Student: What is the target?

Tutor: A sulfurtransferase of the TusA family, from the FCB group of bacteria: MEIKMTLDCKGLSCPMPMMKVAKAMKELNVGEVLEMFGTDPGTKTDLPNWCEKTGNQLIECTDLEGGITKMLIQKA

Student: Our starting binder is this nanobody, numbered sequentially along its chain: QVQLQESGGGLVQAGGSLRLSCAASGSTSSIGYMGWYRQAPGKEREQVAGIFEGDFPIYADSVKGRFTISRDNDTVYLQMNSLKPEDTAVYYCAADSLDSDPYYNELGYWGQGTQVTVSS

Computed backbone of the complex, before any changes:
């Protein structure tokens, strides 16, 4: 699996992490993967639902140390 | 170019309702996100609600079940029910095209704000 783009959203609050993900998805080709790191609890709830609505695939949602969440999203 | 104009603010008693409107003008065909923020005296500006293209609304926990965001073309609405004195703030409309640089951390457009005051 190849990470095409990485976004650092640590310290950003809703809606900024999801806005940045939405922008990144428009730059990616089908099958390419976005990696995002964030600390906002609202995004952790909203982003999986957004992926389901848009057809993009949430591959991974992993809690790391320091309240950081790593998310991998594959462009559909 | 996008300009945002808020309306619908005012004074209301606790438990009451208000409906905010924000009309966008200019190069509006590319707007992919519209939302509402608020700032109370002595507090930082916070998101209240937003709506992404494809009819995907999001809400702050403090307003879930009381506020409803909706979008009709270039106008976004915020229906505010069961208002509390804690909702008193200047409410700002914001928008973004969602087709610009994904590394940029700012919303593209902001309105001038409309005052909402909820008396006890």
């Amino acid at each position: 699996m190849e990470i095409k783009m990485t976004l650092d959203c640590k310290g950003l609050s809703c809606p900024m992490p999801m806005m940045k993900v939405a922008k990144a998805m428009k730059e990616l080709n089908v099958g390419e993967v976005l990696e995002m790191f964030g600390t906002d609890p609202g995004t952790k709830t909203d982003l999986p639902n957004w992926c389901e609505k848009t057809g993009n695939q949430l591959i991974e949602c992993t809690d790391l140390e320091g309240g950081i969440t790593k998310m991998l999203i594959q462009k559909a | 170019q996008v300009q945002l104009q808020e309306s619908g603010g005012g004074l209301v008693q606790a438990g009451g309702s208000l409906r905010l409107s924000c009309a966008a003008s200019g190069s509006t065909s590319s707007i992919g996100y519209m939302g509402w923020y608020r700032q109370a005296p002595g507090k930082e500006r916070e998101q209240v609600a937003g709506i992404f293209e494809g009819d995907f609304p999001i809400y702050a926990d403090s307003v879930k079940g009381r506020f409803t965001i909706s979008r009709d073309n270039d106008t976004v609405y915020l229906q505010m029910n069961s208002l509390k004195p804690e909702d008193t703030a200047v409410y700002y409309c914001a928008a973004d095209s969602l087709d610009s640089d994904p590394y940029y951390n700012e919303l593209g457009y902001w309105g001038q704000g409309t005052q909402v005051t909820v008396s006890s």

Where does it sit?

Tutor: Across the target's helical residues M16 to E27 and D46 to T54, loop residues L12, C14 and P15, and a neighboring strand. The site mixes methionines and W50 with the lysines K20, K23, K26 and K53. All structures and outcomes here come from computed interfaces, not affinity measurements.

Student: The first step combines Y33->F in CDR1, I58->L in CDR2 and P102->R in CDR3. How does it fare?

Tutor: It ranks far worse. F33 keeps the tyrosine's contacts, but L58 loses the target's P15, and R102 gives up proline's hold on the target's K20, K23, A24 and E27. Either loss could matter.

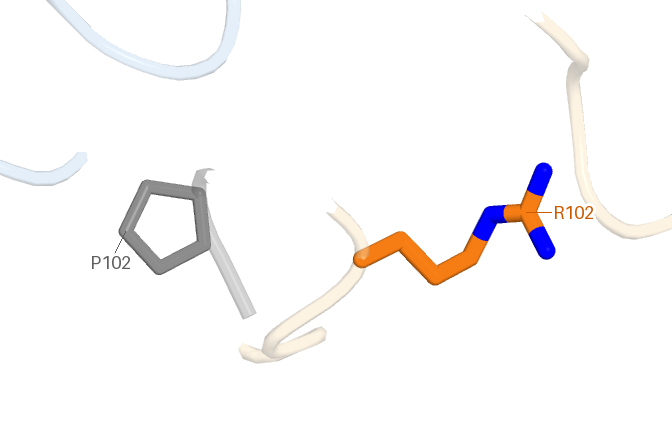
P102->R, with the old binder overlaid on the new pose and no target residue near enough to draw; close-ups show old side chains gray, new ones orange and target residues blue. Only one of the repeated predictions is pictured each time, with dashes for its possible hydrogen bonds; some don't hold up in repeat predictions, and the text doesn't count them.

Student: What about F56->V in CDR2 with Y103->W in CDR3?

Tutor: Predicted affinity falls sharply. F56 lies against the target's M18, N49, W50 and K53, while the smaller valine reaches only the latter two. W103 still meets the target's L7 but loses a backbone hydrogen bond to K20.

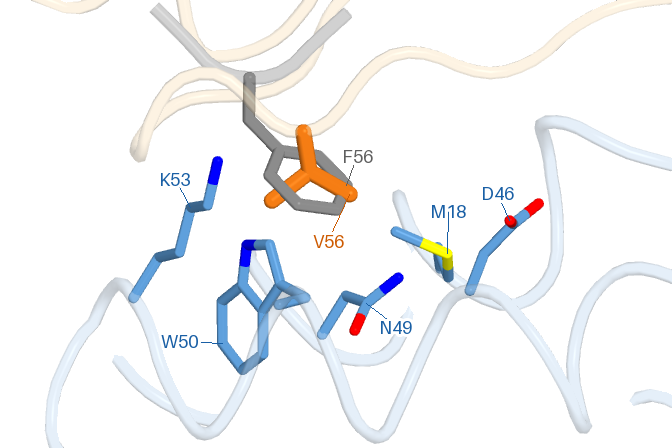
F56->V beside the target's M18, D46, N49, W50 and K53.

Student: And F56->D, with L98->K and D101->Q in CDR3?

Tutor: That is far inferior by the score, and no reliable pose emerges. Plausibly, charges suit neither F56's largely hydrophobic patch nor L98's place against the target's M19 and K23.

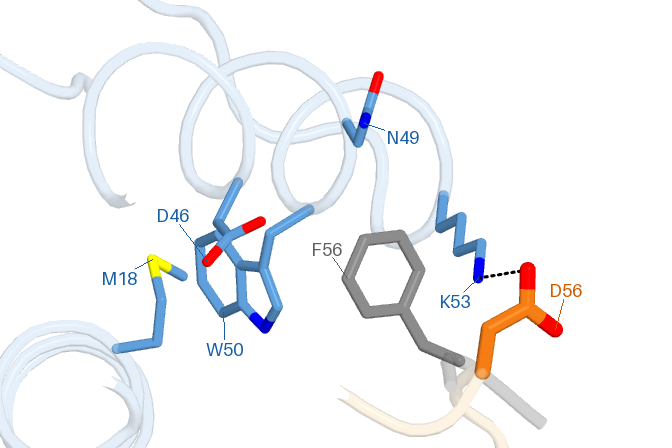
F56->D with the target's M18, D46, N49, W50 and K53.

Student: Suppose CDR3 takes S100->T, D101->P and L107->P.

Tutor: It ranks better and becomes the parent sequence. T100 keeps serine's hydrogen bond to the target's K23, and the binder's Y104 gains a backbone hydrogen bond to K20. Both new prolines only graze the target, so any benefit from them may come from stiffening the loop.

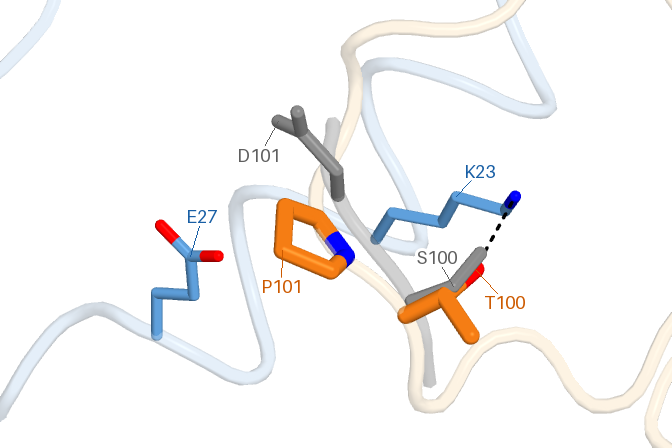
S100->T and D101->P near the target's K23 and E27.

Student: What do F52->P in CDR2, Y104->E and P107->V do?

Tutor: They are predicted to impair binding severely, leaving no trustworthy pose. F52 covers the target's P15, M18 and M19 in the parent sequence. Proline removes that ring and may distort CDR2, though the other mutations could contribute.

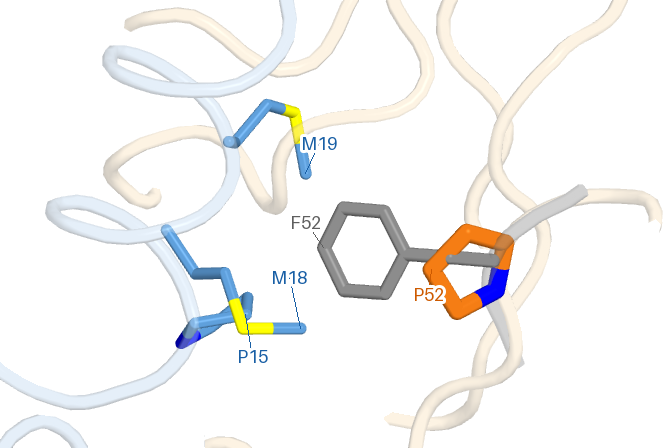
F52->P overlaid on the earlier pose, with the target's P15, M18 and M19.

Student: How about F56->M and T100->S?

Tutor: The pair ranks far worse. Methionine keeps the ring's partners and adds the target's D46, and serine still bonds to K23. Elsewhere, the binder's E53 loses its salt bridge to the target's K26. A flexible chain may seat CDR2 less well than a flat ring.

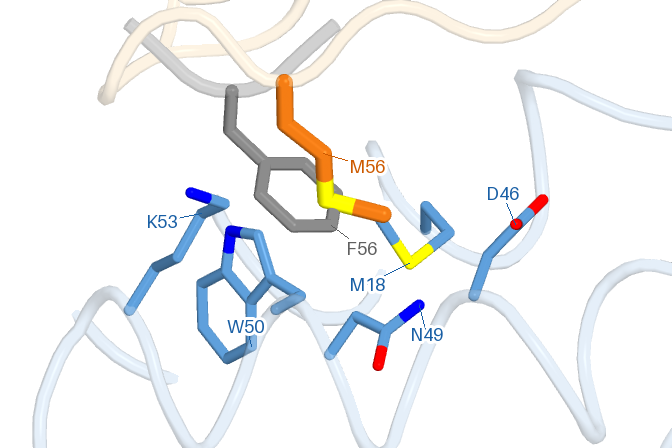
F56->M among the target's M18, D46, N49, W50 and K53.

Student: What happens with G54->L in CDR2, plus D96->E and N105->D in CDR3?

Tutor: Predicted affinity rises, and all three enter the parent sequence. L54 rests on the target's K53 and T54, where glycine made little contact. The longer E96 keeps the salt bridge to the target's K23 and now also lies against it. D105 turns a hydrogen bond with the target's K20 into a salt bridge. Acids plausibly suit this lysine-rich helix, but no mutation is tested alone.

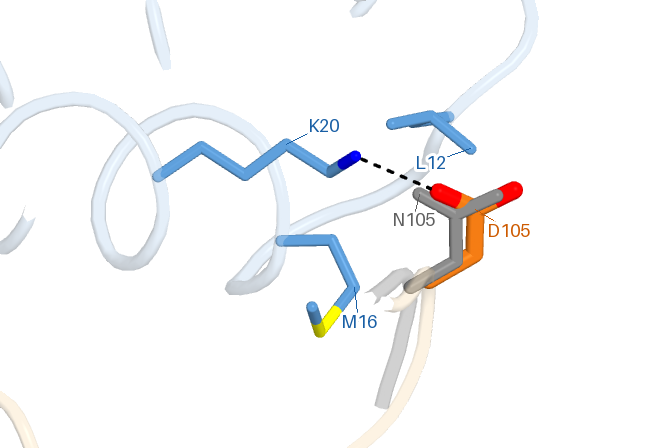
N105->D beside the target's L12, M16 and K20.

Student: And L54->G, P102->I and P107->L?

Tutor: That is inferior by the score. I102 trades the target's L7 for M5 and A24, and L107 settles on P15 and M16. However, leucine's packing at 54 and the binder's E53 salt bridge disappear, and losing two prolines may loosen CDR3.

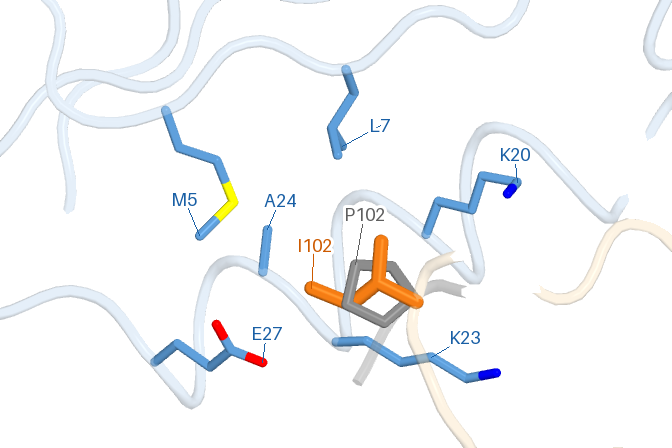
P102->I with the target's M5, L7, K20, K23, A24 and E27.

Student: What of F56->Y, S97->A and D105->V?

Tutor: Predicted affinity drops steeply. Y56 adds hydrogen bonds to the target's D46, but A97 loses a backbone hydrogen bond to the target's K23, and V105 cannot form a salt bridge with K20. The binder's D99 also loses its bridge to K26. These losses may outweigh the gain.

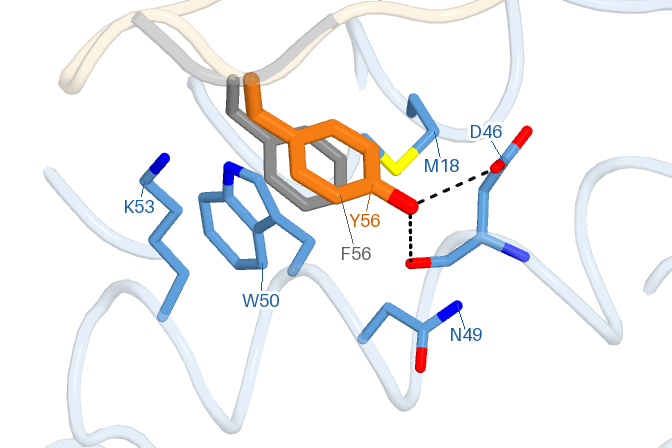
F56->Y near the target's M18, D46, N49, W50 and K53.

Student: Now take I58->N, D99->G and T100->N.

Tutor: The variant ranks far worse. I58 spans the target's C14, P15, M18 and D46, whereas polar asparagine retains only C14. G99 forfeits the salt bridge to the target's K26, and N100 holds K23 only through a backbone hydrogen bond. Both packing and charge pairing seem to suffer.

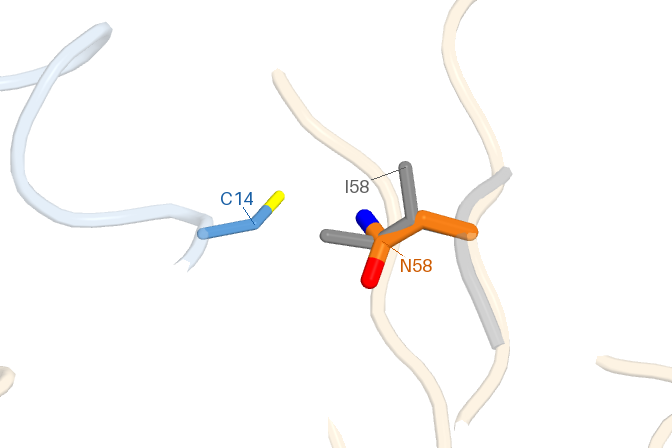
I58->N and the target's C14, with the old binder overlaid on the new pose.

Student: How do L98->Y, T100->Q and E106->W compare?

Tutor: They are far inferior by the score. Y98 adds the target's M19 to leucine's contacts, Q100 swaps a side-chain bond to K23 for a backbone one, and W106 merely brushes M16. The binder's E53 loses the target's K26 and L54 loses K53, so the extra bulk may shift the fit.

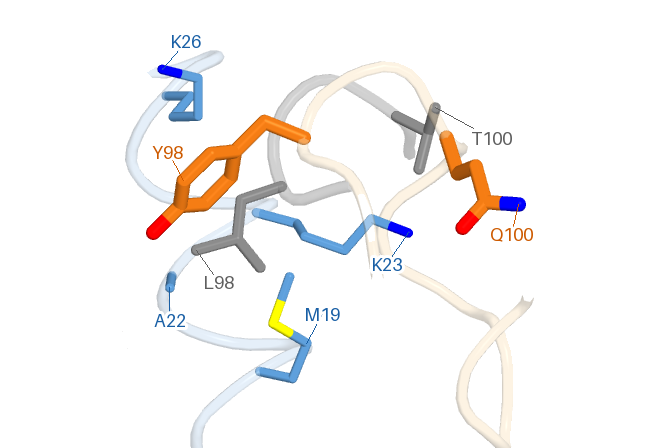
L98->Y and T100->Q beside the target's M19, A22, K23 and K26.

Student: And L54->G with S97->D and P101->D?

Tutor: It ranks about the same, and the parent sequence stays. G54 gives up packing on the target's K53 and T54, while D97 keeps a backbone hydrogen bond to K23 and D101 adds one. Either L54 matters little or the acids compensate.

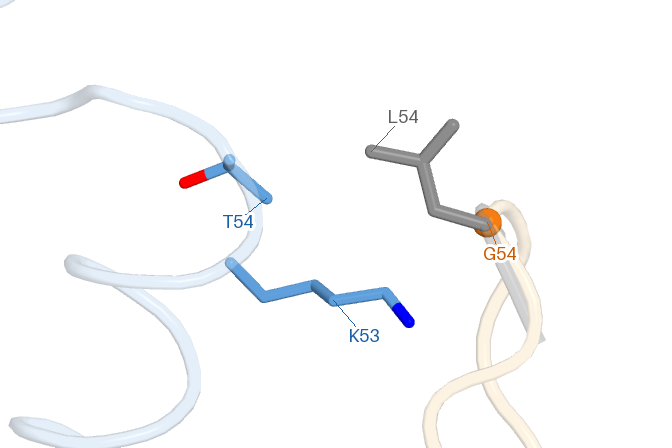
L54->G near the target's K53 and T54.

Student: What about Y33->R, I58->V and E106->M?

Tutor: They are predicted to impair binding greatly, and the pose is too uncertain to read. Arginine puts a charge where Y33 covers the target's nonpolar P15 and M19, and valine shortens the well-packed I58. Either could be responsible.

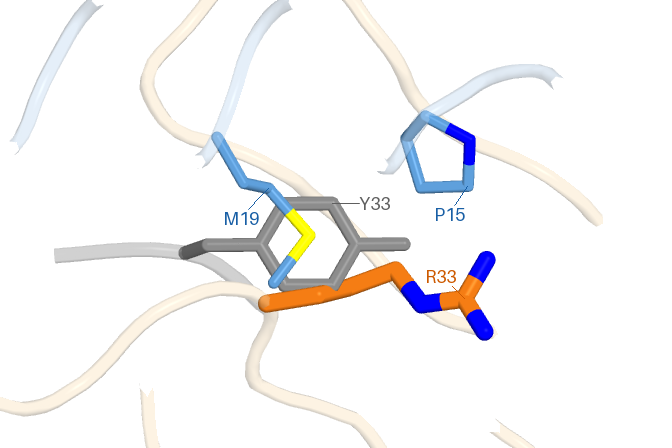
Y33->R with the target's P15 and M19.

Student: Suppose we combine F56->V, E96->M and D105->W.

Tutor: Predicted affinity falls a long way. V56 again misses the target's M18 and N49. M96 and W105 make nonpolar contacts but abandon the salt bridges to the target's K23 and K20, probably a poor trade.

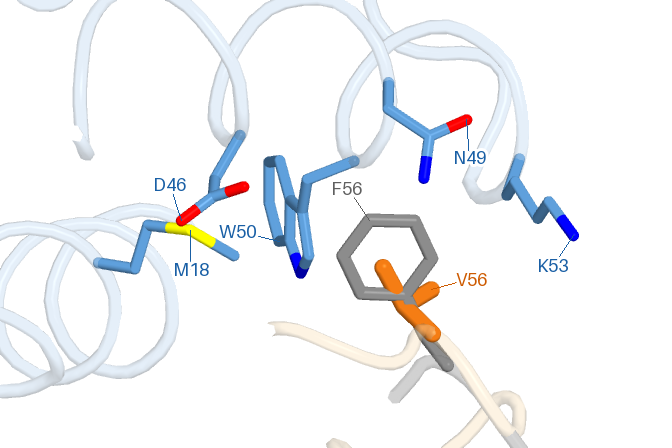
F56->V alongside the target's M18, D46, N49, W50 and K53.

Student: And L54->S, T100->D and D105->Q?

Tutor: That ranks far worse. S54 has no stable contact, and D100 makes a backbone hydrogen bond to the target's K23 rather than a salt bridge. Neutral Q105 stays on the target's L12 but loses K20, again suggesting that the charge at 105 matters.

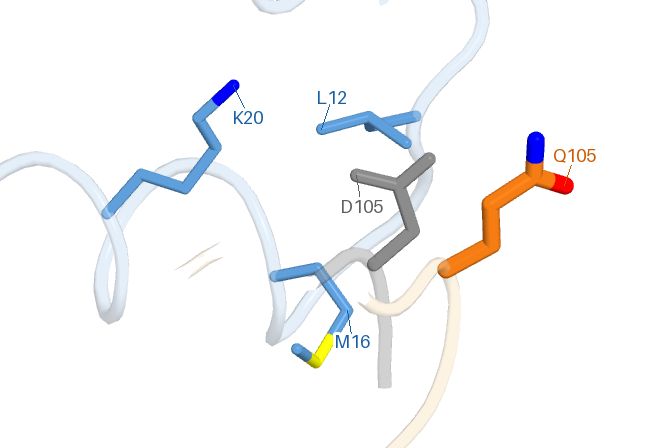
D105->Q near the target's L12, M16 and K20.

Student: What do S97->D and P102->R give?

Tutor: They are superior by the score and are carried forward. D97 keeps its backbone hydrogen bond to the target's K23. R102 exchanges proline's packing on the target's L7, K20 and K23 for a backbone bond to K23, while the binder's Y103 takes up L7. Both mutations appeared earlier without a gain, so context seems to matter, and the contacts do not fully explain why.

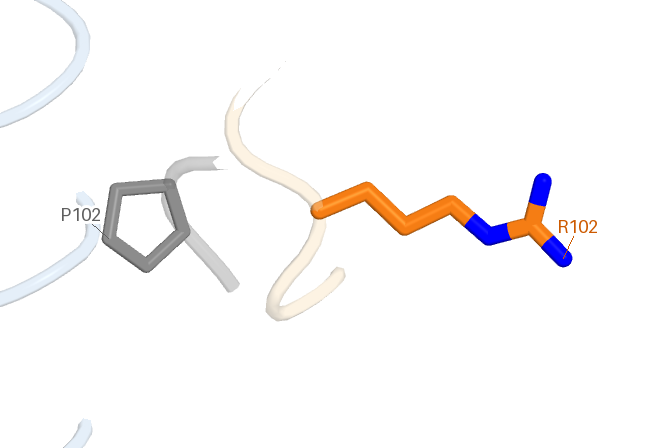
P102->R, with the old binder overlaid on the new pose and no target residue close enough to show.

Student: Which design is best overall?

Tutor: This one, which ranks far better than the start and has a confidently predicted interface: QVQLQESGGGLVQAGGSLRLSCAASGSTSSIGYMGWYRQAPGKEREQVAGIFELDFPIYADSVKGRFTISRDNDTVYLQMNSLKPEDTAVYYCAAEDLDTPRYYDEPGYWGQGTQVTVSS

It carries G54->L, D96->E, S97->D, S100->T, D101->P, P102->R, N105->D and L107->P.

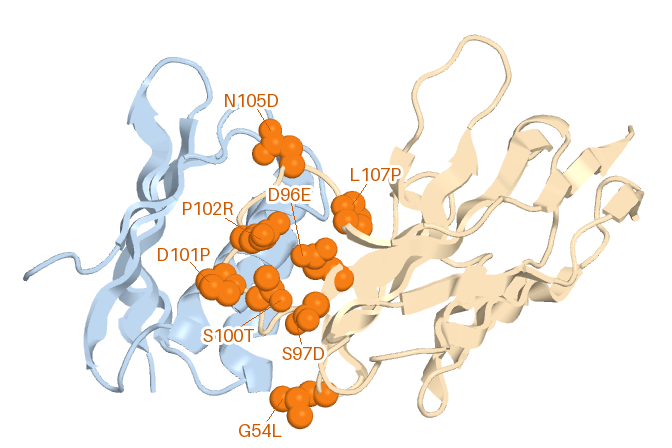
The whole final complex, with the target pale blue, the binder pale orange and side chains that differ from the start as orange spheres.

Student: So what does this target want?

Tutor: The predictions favor a hydrophobic core bordered by acids. The binder's aromatic Y33 and F52 and aliphatic I58 cover the target's patch around P15, M18 and M19, and F56 lies against W50. The binder's E53 and D99 pair with the target's K26, E96 with K23, and D105 with K20. CDR3 adds backbone hydrogen bonds to K23, and its Y103 stretches from the target's L7 to E27.

Since mutations always come in groups, individual preferences are inferences. Still, every variant replacing F56 or I58, or removing the acid at 96, 99 or 105, ranks far worse. The predictions favor keeping those side chains, and avoiding charges in the core or added bulk that costs a salt bridge.